Mutating a nanobody against a Halieaceae polyhydroxyalkanoic acid system protein

The target was a polyhydroxyalkanoic acid system protein from Halieaceae, or possibly one domain of it.

Target sequence: MSDIRLSRTHSLSSEEREVVMSALVEYLVETLNATVKRSTDRVTFRGKGYGGHVTLDAGTVEGSVRLGGMMKPLKGVISREIGKVLDNYLGAP

Starting nanobody, numbered sequentially along the chain: QVQLQESGGGLVQAGGSLRLSCAASGRTSSIITYGWFRQAPGKEREFVAAVFTVANMSYNADSVKGRFTISRDNAKNTVSLQMNSLKPEDTAVYYCAAAERITTTAEHFDYWGQGTQVTVSS

In silico complex, binder last:
């Protein structure tokens, strides 16, 4: 069960996908202080009051975030901020 | 919007070094990728290296890996390309470019400099 689900198509090359995934891991660790596990196409993360994963394959990026009770009222704000990060990484739709 | 101006090109002997510089001005806060591309006569424009404003990392094309280093100075809004162990095949016009997304693909770069000639003699 997730509170936020995101999906977006993209045309990134394999090299660009690696850059995006590395940037995402760096953001989660450095900015959000999350614990992160990374595989080739997937990042799983857990932080204070939230957890989830992002999957980036050849044609889509898909994300799922679960929020703790204290953070559930912030779902709309968090979803909008995730959209901004996607715009910065993938370009605006 | 964003203007890019390269400097530092010139003539150098094989095995030598050059440092290219790119000054960025205008609305640079939206830039996510700075890159260098090059184009030799009769050839397609080729990616050389990129650095990203959203991550402390860089990426180099295989042909220049270990020889070229891209870096960025946030305070001066400059991007540099240190080119060592230069070869005649590095002869090209080098272009600084900027994009508002993560990319290493030329078609995704929105802003381009005028280019600077690098000539490596044998």
């Amino acid at each position: 069960m997730s509170d936020i689900r995101l999906s977006r198509t993209h045309s990134l090359s394999s090299e660009e996908r690696e850059v995006v995934m590395s940037a995402l891991v760096e953001y989660l660790v450095e900015t959000l202080n999350a614990t992160v596990k990374r595989s080739t196409d997937r990042v799983t993360f857990r932080g204070k009051g939230y957890g989830g994963h992002v999957t980036l394959d050849a044609g889509t990026v898909e994300g799922s975030v679960r929020l703790g009770g204290m953070m559930k009222p912030l779902k709309g704000v968090i979803s909008r901020e995730i959209g901004k990060v996607l715009d910065n990484y993938l370009g605006a739709p | 919007q964003v203007q890019l101006q390269e400097s530092g090109g010139g003539l150098v002997q094989a095995g030598g070094s050059l440092r290219l510089s790119c000054a960025a001005s205008g609305r640079t806060s939206s830039i996510i990728t700075y890159g260098w591309f090059r184009q030799a006569p009769g050839k397609e424009r080729e990616f050389v290296a990129a650095v990203f404003t959203v991550a402390n990392m860089s990426y180099n094309a295989d042909s220049v890996k270990g020889r070229f280093t891209i870096s960025r100075d946030n305070a001066k809004n400059t991007v540099s390309l240190q080119m060592n162990s230069l070869k005649p095949e590095d002869t090209a016009v080098y272009y600084c470019a900027a994009a508002e997304r993560i990319t290493t693909t030329a078609e995704h770069f929105d802003y381009w400099g005028q280019g600077t000639q690098v000539t490596v003699s044998s």

Every structure and binding effect described here was a model's prediction, plausible perhaps, but never measured.

1. Tyrosine in place of Ile32, proline in place of Tyr59, lysine in place of Glu100 and alanine in place of Thr103 together seemed to enhance the nanobody's predicted affinity. In CDR1, Tyr32 kept isoleucine's contact with target Asn88, added a hydrogen bond to it and reached target Tyr89. Pro59 in CDR2 largely withdrew from target Glu15, while Lys100 in CDR3 only grazed target Asn88. Ala103 gave up a hydrogen bond to target Glu16, but the binder's Arg101 gained a salt bridge to that glutamate, and its Ile102 and Thr104 settled against it. No single mutation could be credited, and all four were carried forward as the reference.

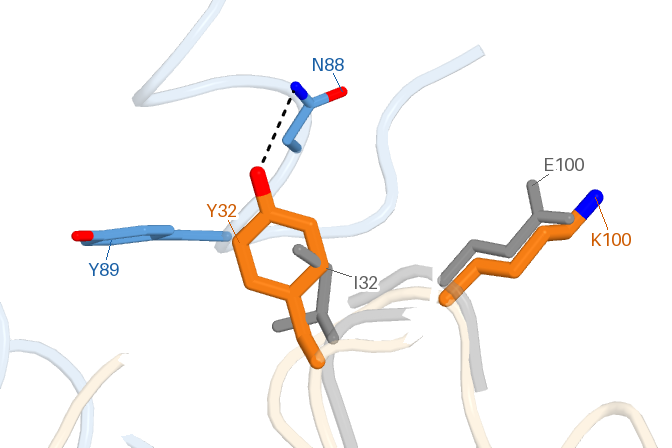
Tyrosine in place of Ile32 and lysine in place of Glu100 near target Asn88 and Tyr89, with old side chains gray, new ones orange and target residues blue. Each close-up shows one of several predicted models, with close polar atoms joined by dashes; the text counts only contacts that most of the models share.

2. With lysine in place of Ile102, the binder's computed hold on the target was much weaker. This CDR3 isoleucine had rested against target Glu16, Val19, Val20 and Tyr89, sharing a backbone hydrogen bond with the tyrosine. The mutant could not be placed reliably, probably because a charge is costly to bury on such a largely nonpolar patch.

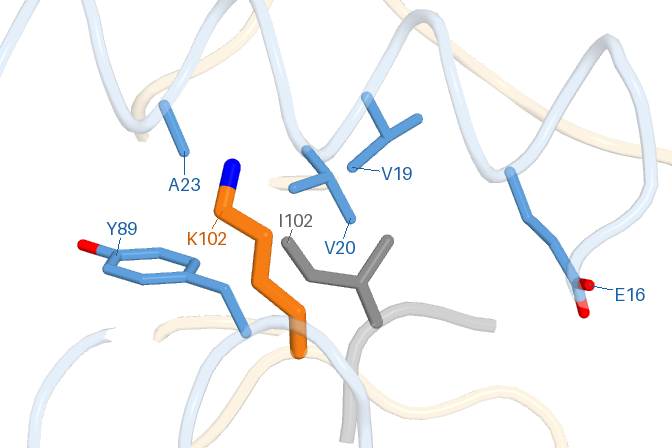
Lysine in place of Ile102, with target Glu16, Val19, Val20, Ala23 and Tyr89.

3. For leucine in place of Ala55, affinity was estimated to be lower than that of the reference. Both side chains touched target Ala23, but the binder's neighboring Asn56 lost its backbone hydrogen bond to target Glu26. Around target Glu16, binder Thr105 gained a backbone hydrogen bond and Ile102 lost contact. The extra bulk may have nudged CDR2 out of position on the helix.

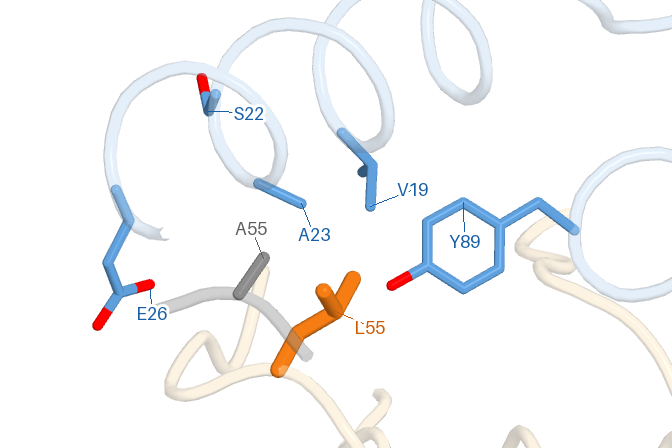
Leucine in place of Ala55, with target Val19, Ser22, Ala23, Glu26 and Tyr89.

4. Carrying serine in place of Thr53, lysine in place of Met57, threonine in place of Ala103 and arginine in place of Thr105, the binder was predicted to bind far worse than the reference. Position 53 stayed off the target. Lys57 kept methionine's contacts with target Val19 and Ser22 and formed a salt bridge with Glu18. Thr103 and Arg105, whose predecessors had only brushed target Glu16, both bonded to it, and Arg105 also hydrogen-bonded to target Ser11. However, the binder's Arg101, Ile102 and His108 all lost their contacts with Glu16, suggesting that the new partners had displaced a better arrangement.

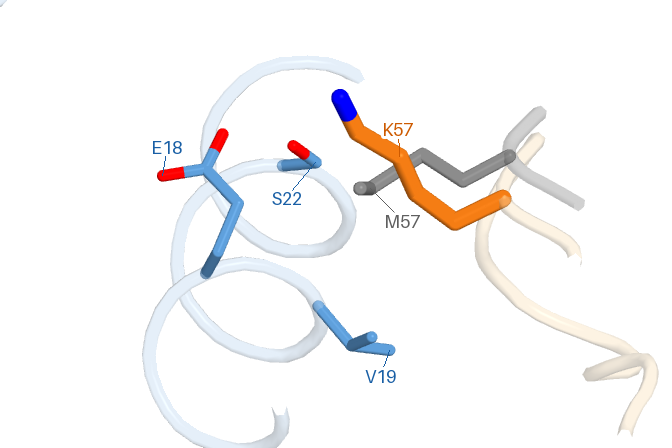
Lysine in place of Met57, with target Glu18, Val19 and Ser22.

5. Valine in place of Ala103 seemed to diminish predicted affinity sharply. Like alanine, it hardly met target Glu16, yet binder Arg101 lost both its salt bridge to Glu16 and its contact with target Leu90, and binder Ile102 also left Glu16. That bridge had been missing with threonine at 103 too, so a branched side chain here probably disturbed the neighboring CDR3 residues.

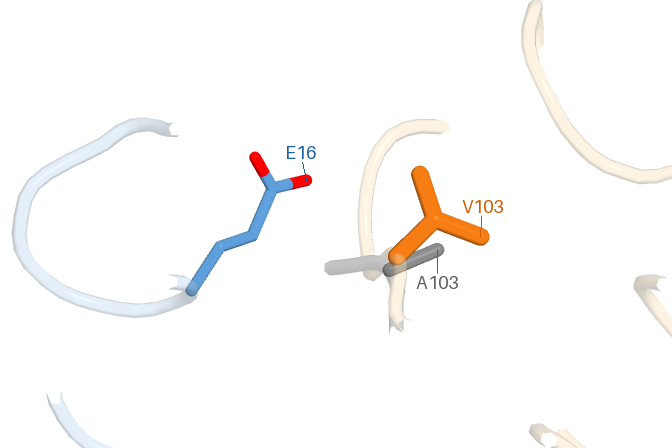
Valine in place of Ala103, with target Glu16.

6. In the mutant with glutamine in place of Tyr32, isoleucine in place of Phe52, phenylalanine in place of Ile102 and serine in place of His108, the modelled grip was much weaker. No dependable binding arrangement emerged. The original residues had covered target Asn88, Tyr89, Val19 and Val20, and His108 had hydrogen-bonded to target Glu16. With so much altered, the loss could not be assigned to one mutation.

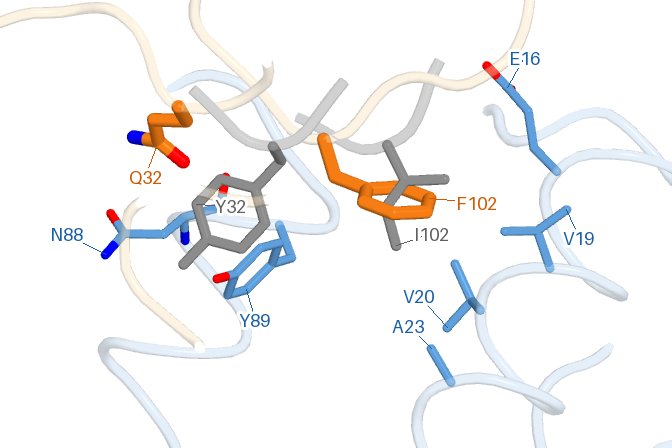
Phenylalanine in place of Ile102 and glutamine in place of Tyr32, with target Glu16, Val19, Val20, Ala23, Asn88 and Tyr89.

7. With proline in place of Val54, lysine in place of Asn56, tryptophan in place of Arg101 and isoleucine in place of Thr104, estimated affinity was far below that of the reference. The complex became too uncertain to read. Val54 had lain against target Ala23 and Tyr89, Asn56 had bonded through its backbone to target Glu26, and Arg101 and Thr104 had held target Glu16. Disruption of either loop might have been enough.

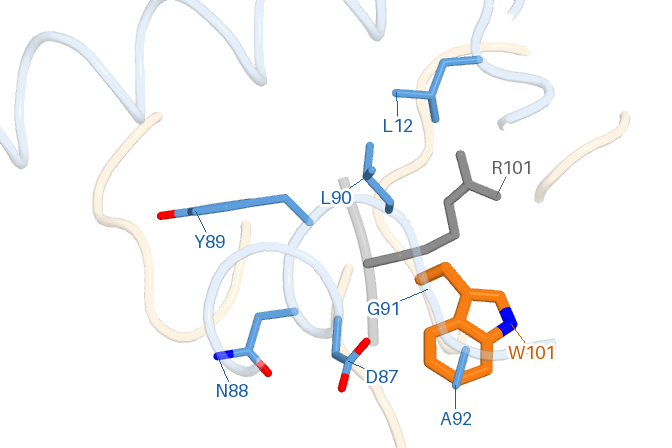
Tryptophan in place of Arg101, with target Leu12 and the stretch from Asp87 to Ala92.

8. Bearing glycine in place of Ser30, leucine in place of Tyr32, threonine in place of Ala103 and tyrosine in place of His108, the binder was expected to bind worse than the reference. Position 30 made no lasting contact either way. Leu32 lay against target Asn88 and Tyr89 without tyrosine's hydrogen bond, and Tyr108 traded histidine's bond to target Glu16 for a faint touch on Ser11. Thr103 bonded to Glu16, but once more the binder's Arg101 bridge vanished, along with the packing of Ile102 and Thr104 on that glutamate. This pointed toward the CDR3 mutations without proving them responsible.

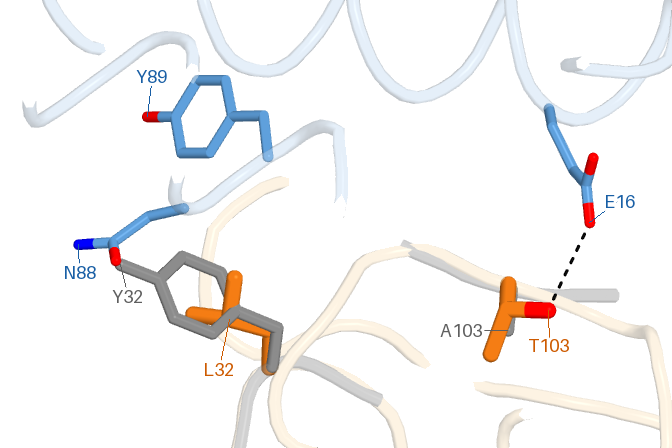
Leucine in place of Tyr32 and threonine in place of Ala103, with target Glu16, Asn88 and Tyr89.

9. Tyrosine in place of Lys100 seemed to leave predicted affinity intact. Both residues merely skimmed target Asn88, and the only gain was a backbone hydrogen bond from binder Thr105 to target Glu16. This peripheral position apparently did not need a positive charge. The reference kept lysine.

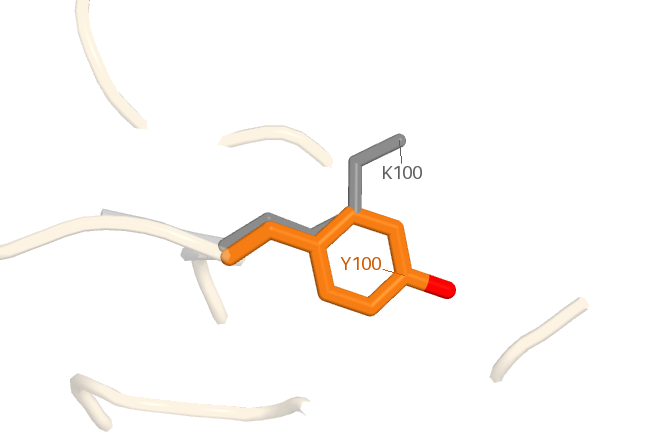
Tyrosine in place of Lys100, with no target residue near enough to be drawn.

10. With isoleucine in place of Arg101, the binder's computed hold was much weaker. Arginine had bridged to target Glu16 while lying along Leu90 and Gly91. Isoleucine touched target Tyr89 and Leu90 but could not pair with a charge, and binder Ile102 slipped off Glu16. New hydrogen bonds and packing between binder Thr105 and Glu16 did not compensate, suggesting that arginine's reach and charge mattered.

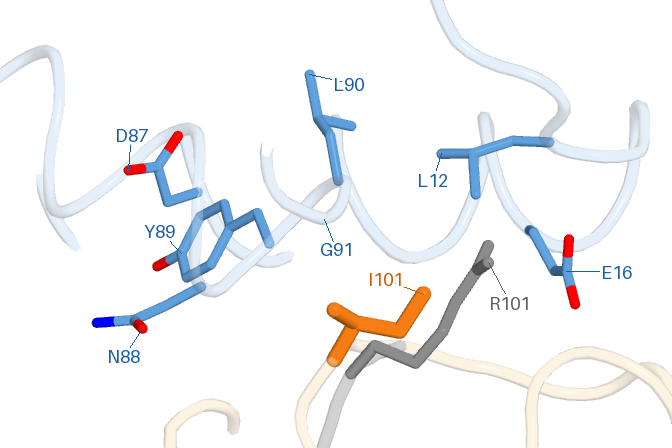
Isoleucine in place of Arg101, with target Leu12, Glu16 and the stretch from Asp87 to Gly91.

11. For tryptophan in place of Arg101, now on its own, affinity was estimated to be far lower than that of the reference. The binder had no convincing placement. A rigid, neutral ring could not reproduce the salt bridge to target Glu16 and may have fitted poorly beside target Leu90 and Gly91. This mutation alone could have accounted for the outcome of mutant 7.

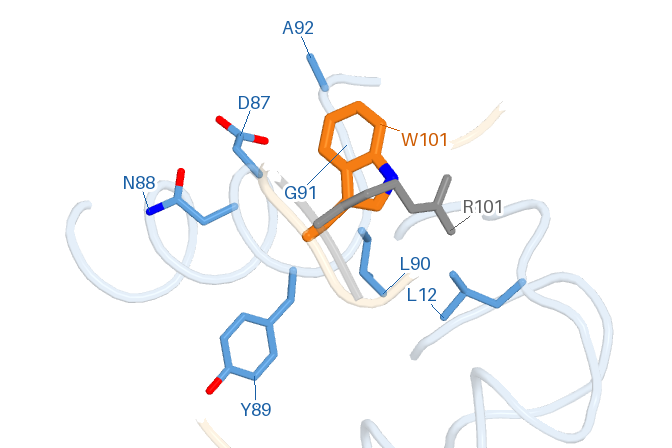
Tryptophan in place of Arg101 as a single mutation, with target Leu12 and the stretch from Asp87 to Ala92.

12. Carrying proline in place of Thr104, the binder was predicted to bind far worse than the reference. Threonine had sat against target Glu15 and Glu16, with a backbone hydrogen bond to the latter. Proline lacks an amide hydrogen and restricts loop shape, either of which could explain why no reliable complex was found.

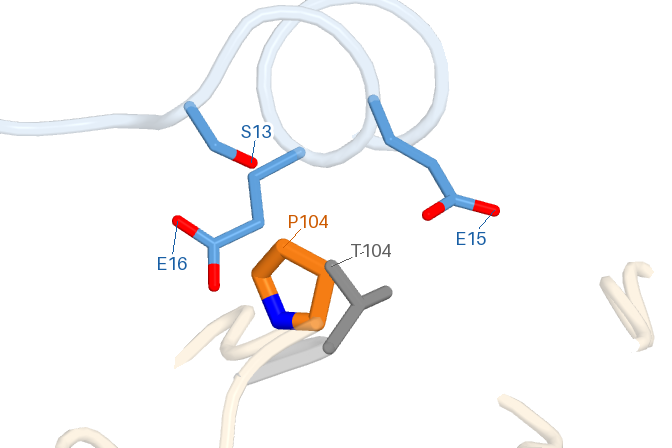
Proline in place of Thr104, overlaid on the reference pose, with target Ser13, Glu15 and Glu16.

13. Phenylalanine in place of Val54, serine in place of Met57, methionine in place of Arg101 and asparagine in place of Ile102 seemed to cut predicted affinity severely. The binder's position was left unresolved. The set removed the charge facing target Glu16, put polar groups where nonpolar ones had covered target Val19, and enlarged the residue beside target Ala23. These effects could not be separated.

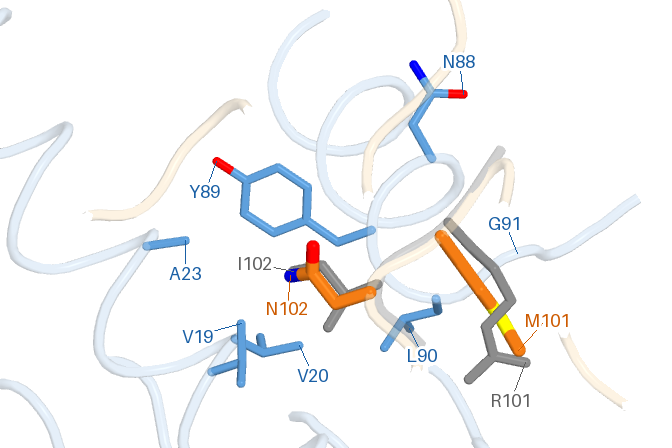
Asparagine in place of Ile102 and methionine in place of Arg101, overlaid on the reference pose, with target Val19, Val20, Ala23 and Asn88 through Gly91.

14. In the mutant with alanine in place of Tyr32, methionine in place of both Val54 and Ala55, and histidine in place of Ile102, the modelled hold was much weaker. Again no trustworthy complex appeared. Alanine offered less surface to target Asn88 and Tyr89, the methionines may have crowded target Ala23, and histidine brought polarity to the patch around target Val19 and Val20. Any of these could have contributed.

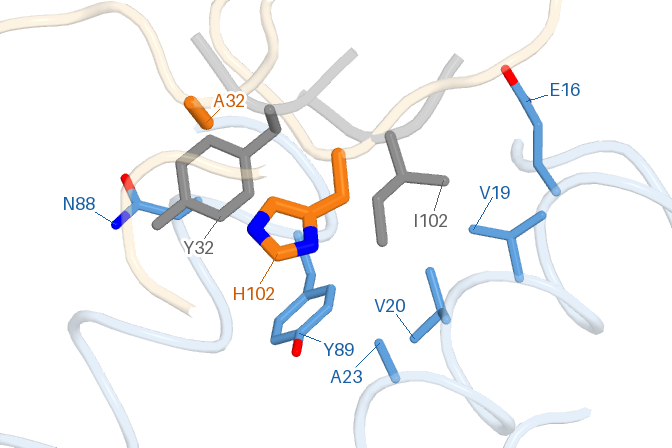
Histidine in place of Ile102 and alanine in place of Tyr32, with target Glu16, Val19, Val20, Ala23, Asn88 and Tyr89.

15. For leucine in place of Tyr32 alone, affinity was estimated to be higher than that of the reference. Leucine kept the packing on target Asn88 and Tyr89, although the hydrogen bond to Asn88 disappeared, as did binder Ile102's contact with target Glu16. Those losses did not explain the gain; perhaps the smaller side chain simply fitted more comfortably. The result suggested that mutant 8 had suffered from its other mutations. Leu32 was carried into the new reference.

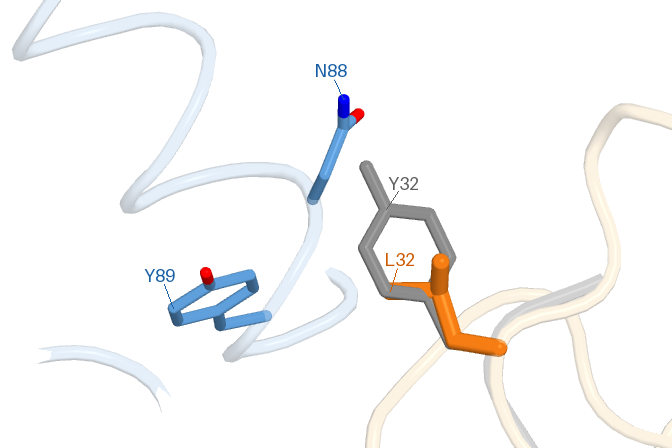
Leucine in place of Tyr32, with target Asn88 and Tyr89.

16. Bearing tyrosine in place of Val54, the binder was expected to bind far worse than the new reference. Valine had touched both target Ala23 and Tyr89, whereas tyrosine kept only Tyr89. Binder Arg101 also lost its packing on target Leu90 and its hydrogen bond to that residue's backbone. The ring was probably too large for the space between these helical segments.

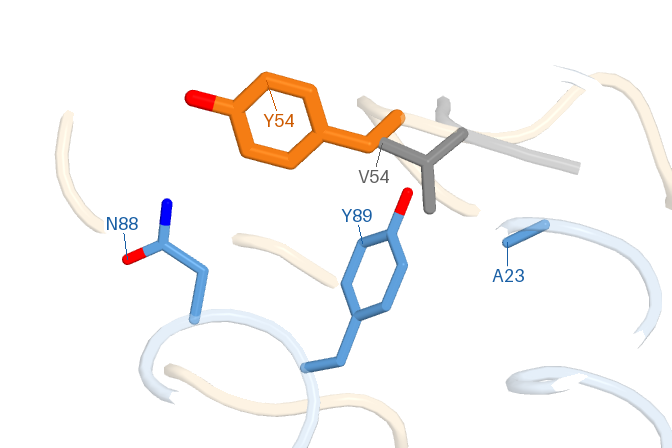
Tyrosine in place of Val54, with target Ala23, Asn88 and Tyr89.

17. Serine in place of both Thr53 and Asn56, lysine in place of Met57 and arginine in place of Thr105 seemed to leave predicted affinity about the same. Ser53 stayed off the target, and Ser56 kept the backbone bond to target Glu26 while adding another hydrogen bond to it. Lys57 gained a salt bridge to target Glu18 but gave up Val19. Arg105 reached target Ser13 and bonded through its backbone to Glu16. Mutant 4 had shared three of these mutations, which hinted that its Thr103 had been the problem, although the two also differed at positions 32 and 56. The reference was retained.

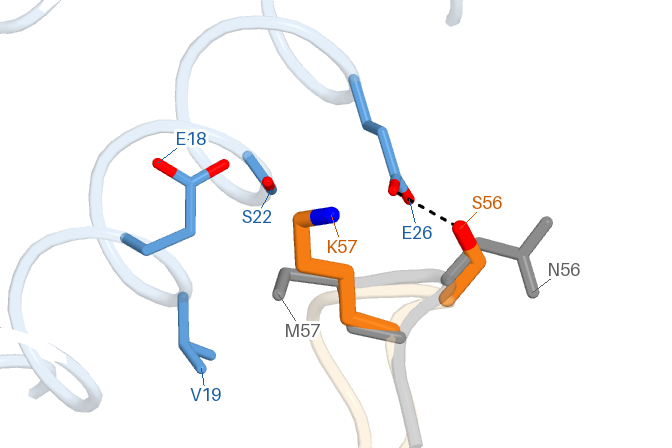
Lysine in place of Met57 and serine in place of Asn56, with target Glu18, Val19, Ser22 and Glu26.

The best design was mutant 15, which differed from the start by Leu32, Pro59, Lys100 and Ala103. It was predicted to bind far better than the starting nanobody, with a confidently modelled interface.

Final sequence: QVQLQESGGGLVQAGGSLRLSCAASGRTSSILTYGWFRQAPGKEREFVAAVFTVANMSPNADSVKGRFTISRDNAKNTVSLQMNSLKPEDTAVYYCAAAKRIATTAEHFDYWGQGTQVTVSS

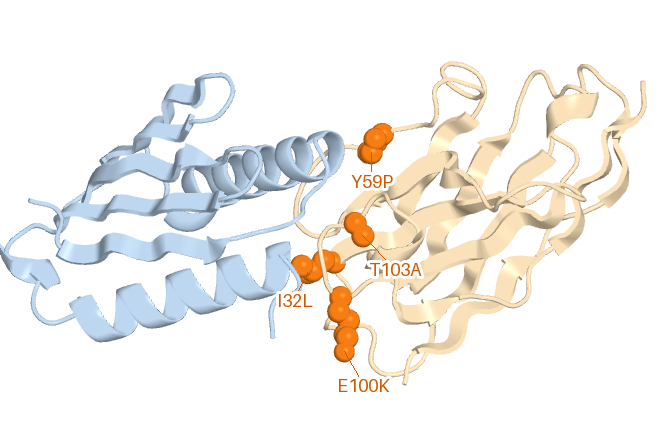
The final complex, with the target pale blue, the binder pale orange and side chains that differ from the start shown as orange spheres.

Overall, the predictions favored nonpolar cover for target Val19, Val20, Ala23 and Tyr89. Binder Ile102 was central, with Phe52 and Met57 alongside, compact Val54 and Ala55 at target Ala23, and Leu32 against target Asn88 and Tyr89. They also favored a particular set of partners for target Glu16: a salt bridge from Arg101, a backbone hydrogen bond from Thr104 and a hydrogen bond from His108, with a small alanine at 103 apparently helping to preserve that arrangement. Backbone bonds from binder Asn56 to target Glu26 and from Ile102 to target Tyr89 completed the interface.

The predictions disfavored bulk at binder positions 54 and 55, charge at 102, branching at 103, proline at 104 and neutral replacements for Arg101. Position 100 tolerated change, and extra polar contacts at the rim brought no net gain.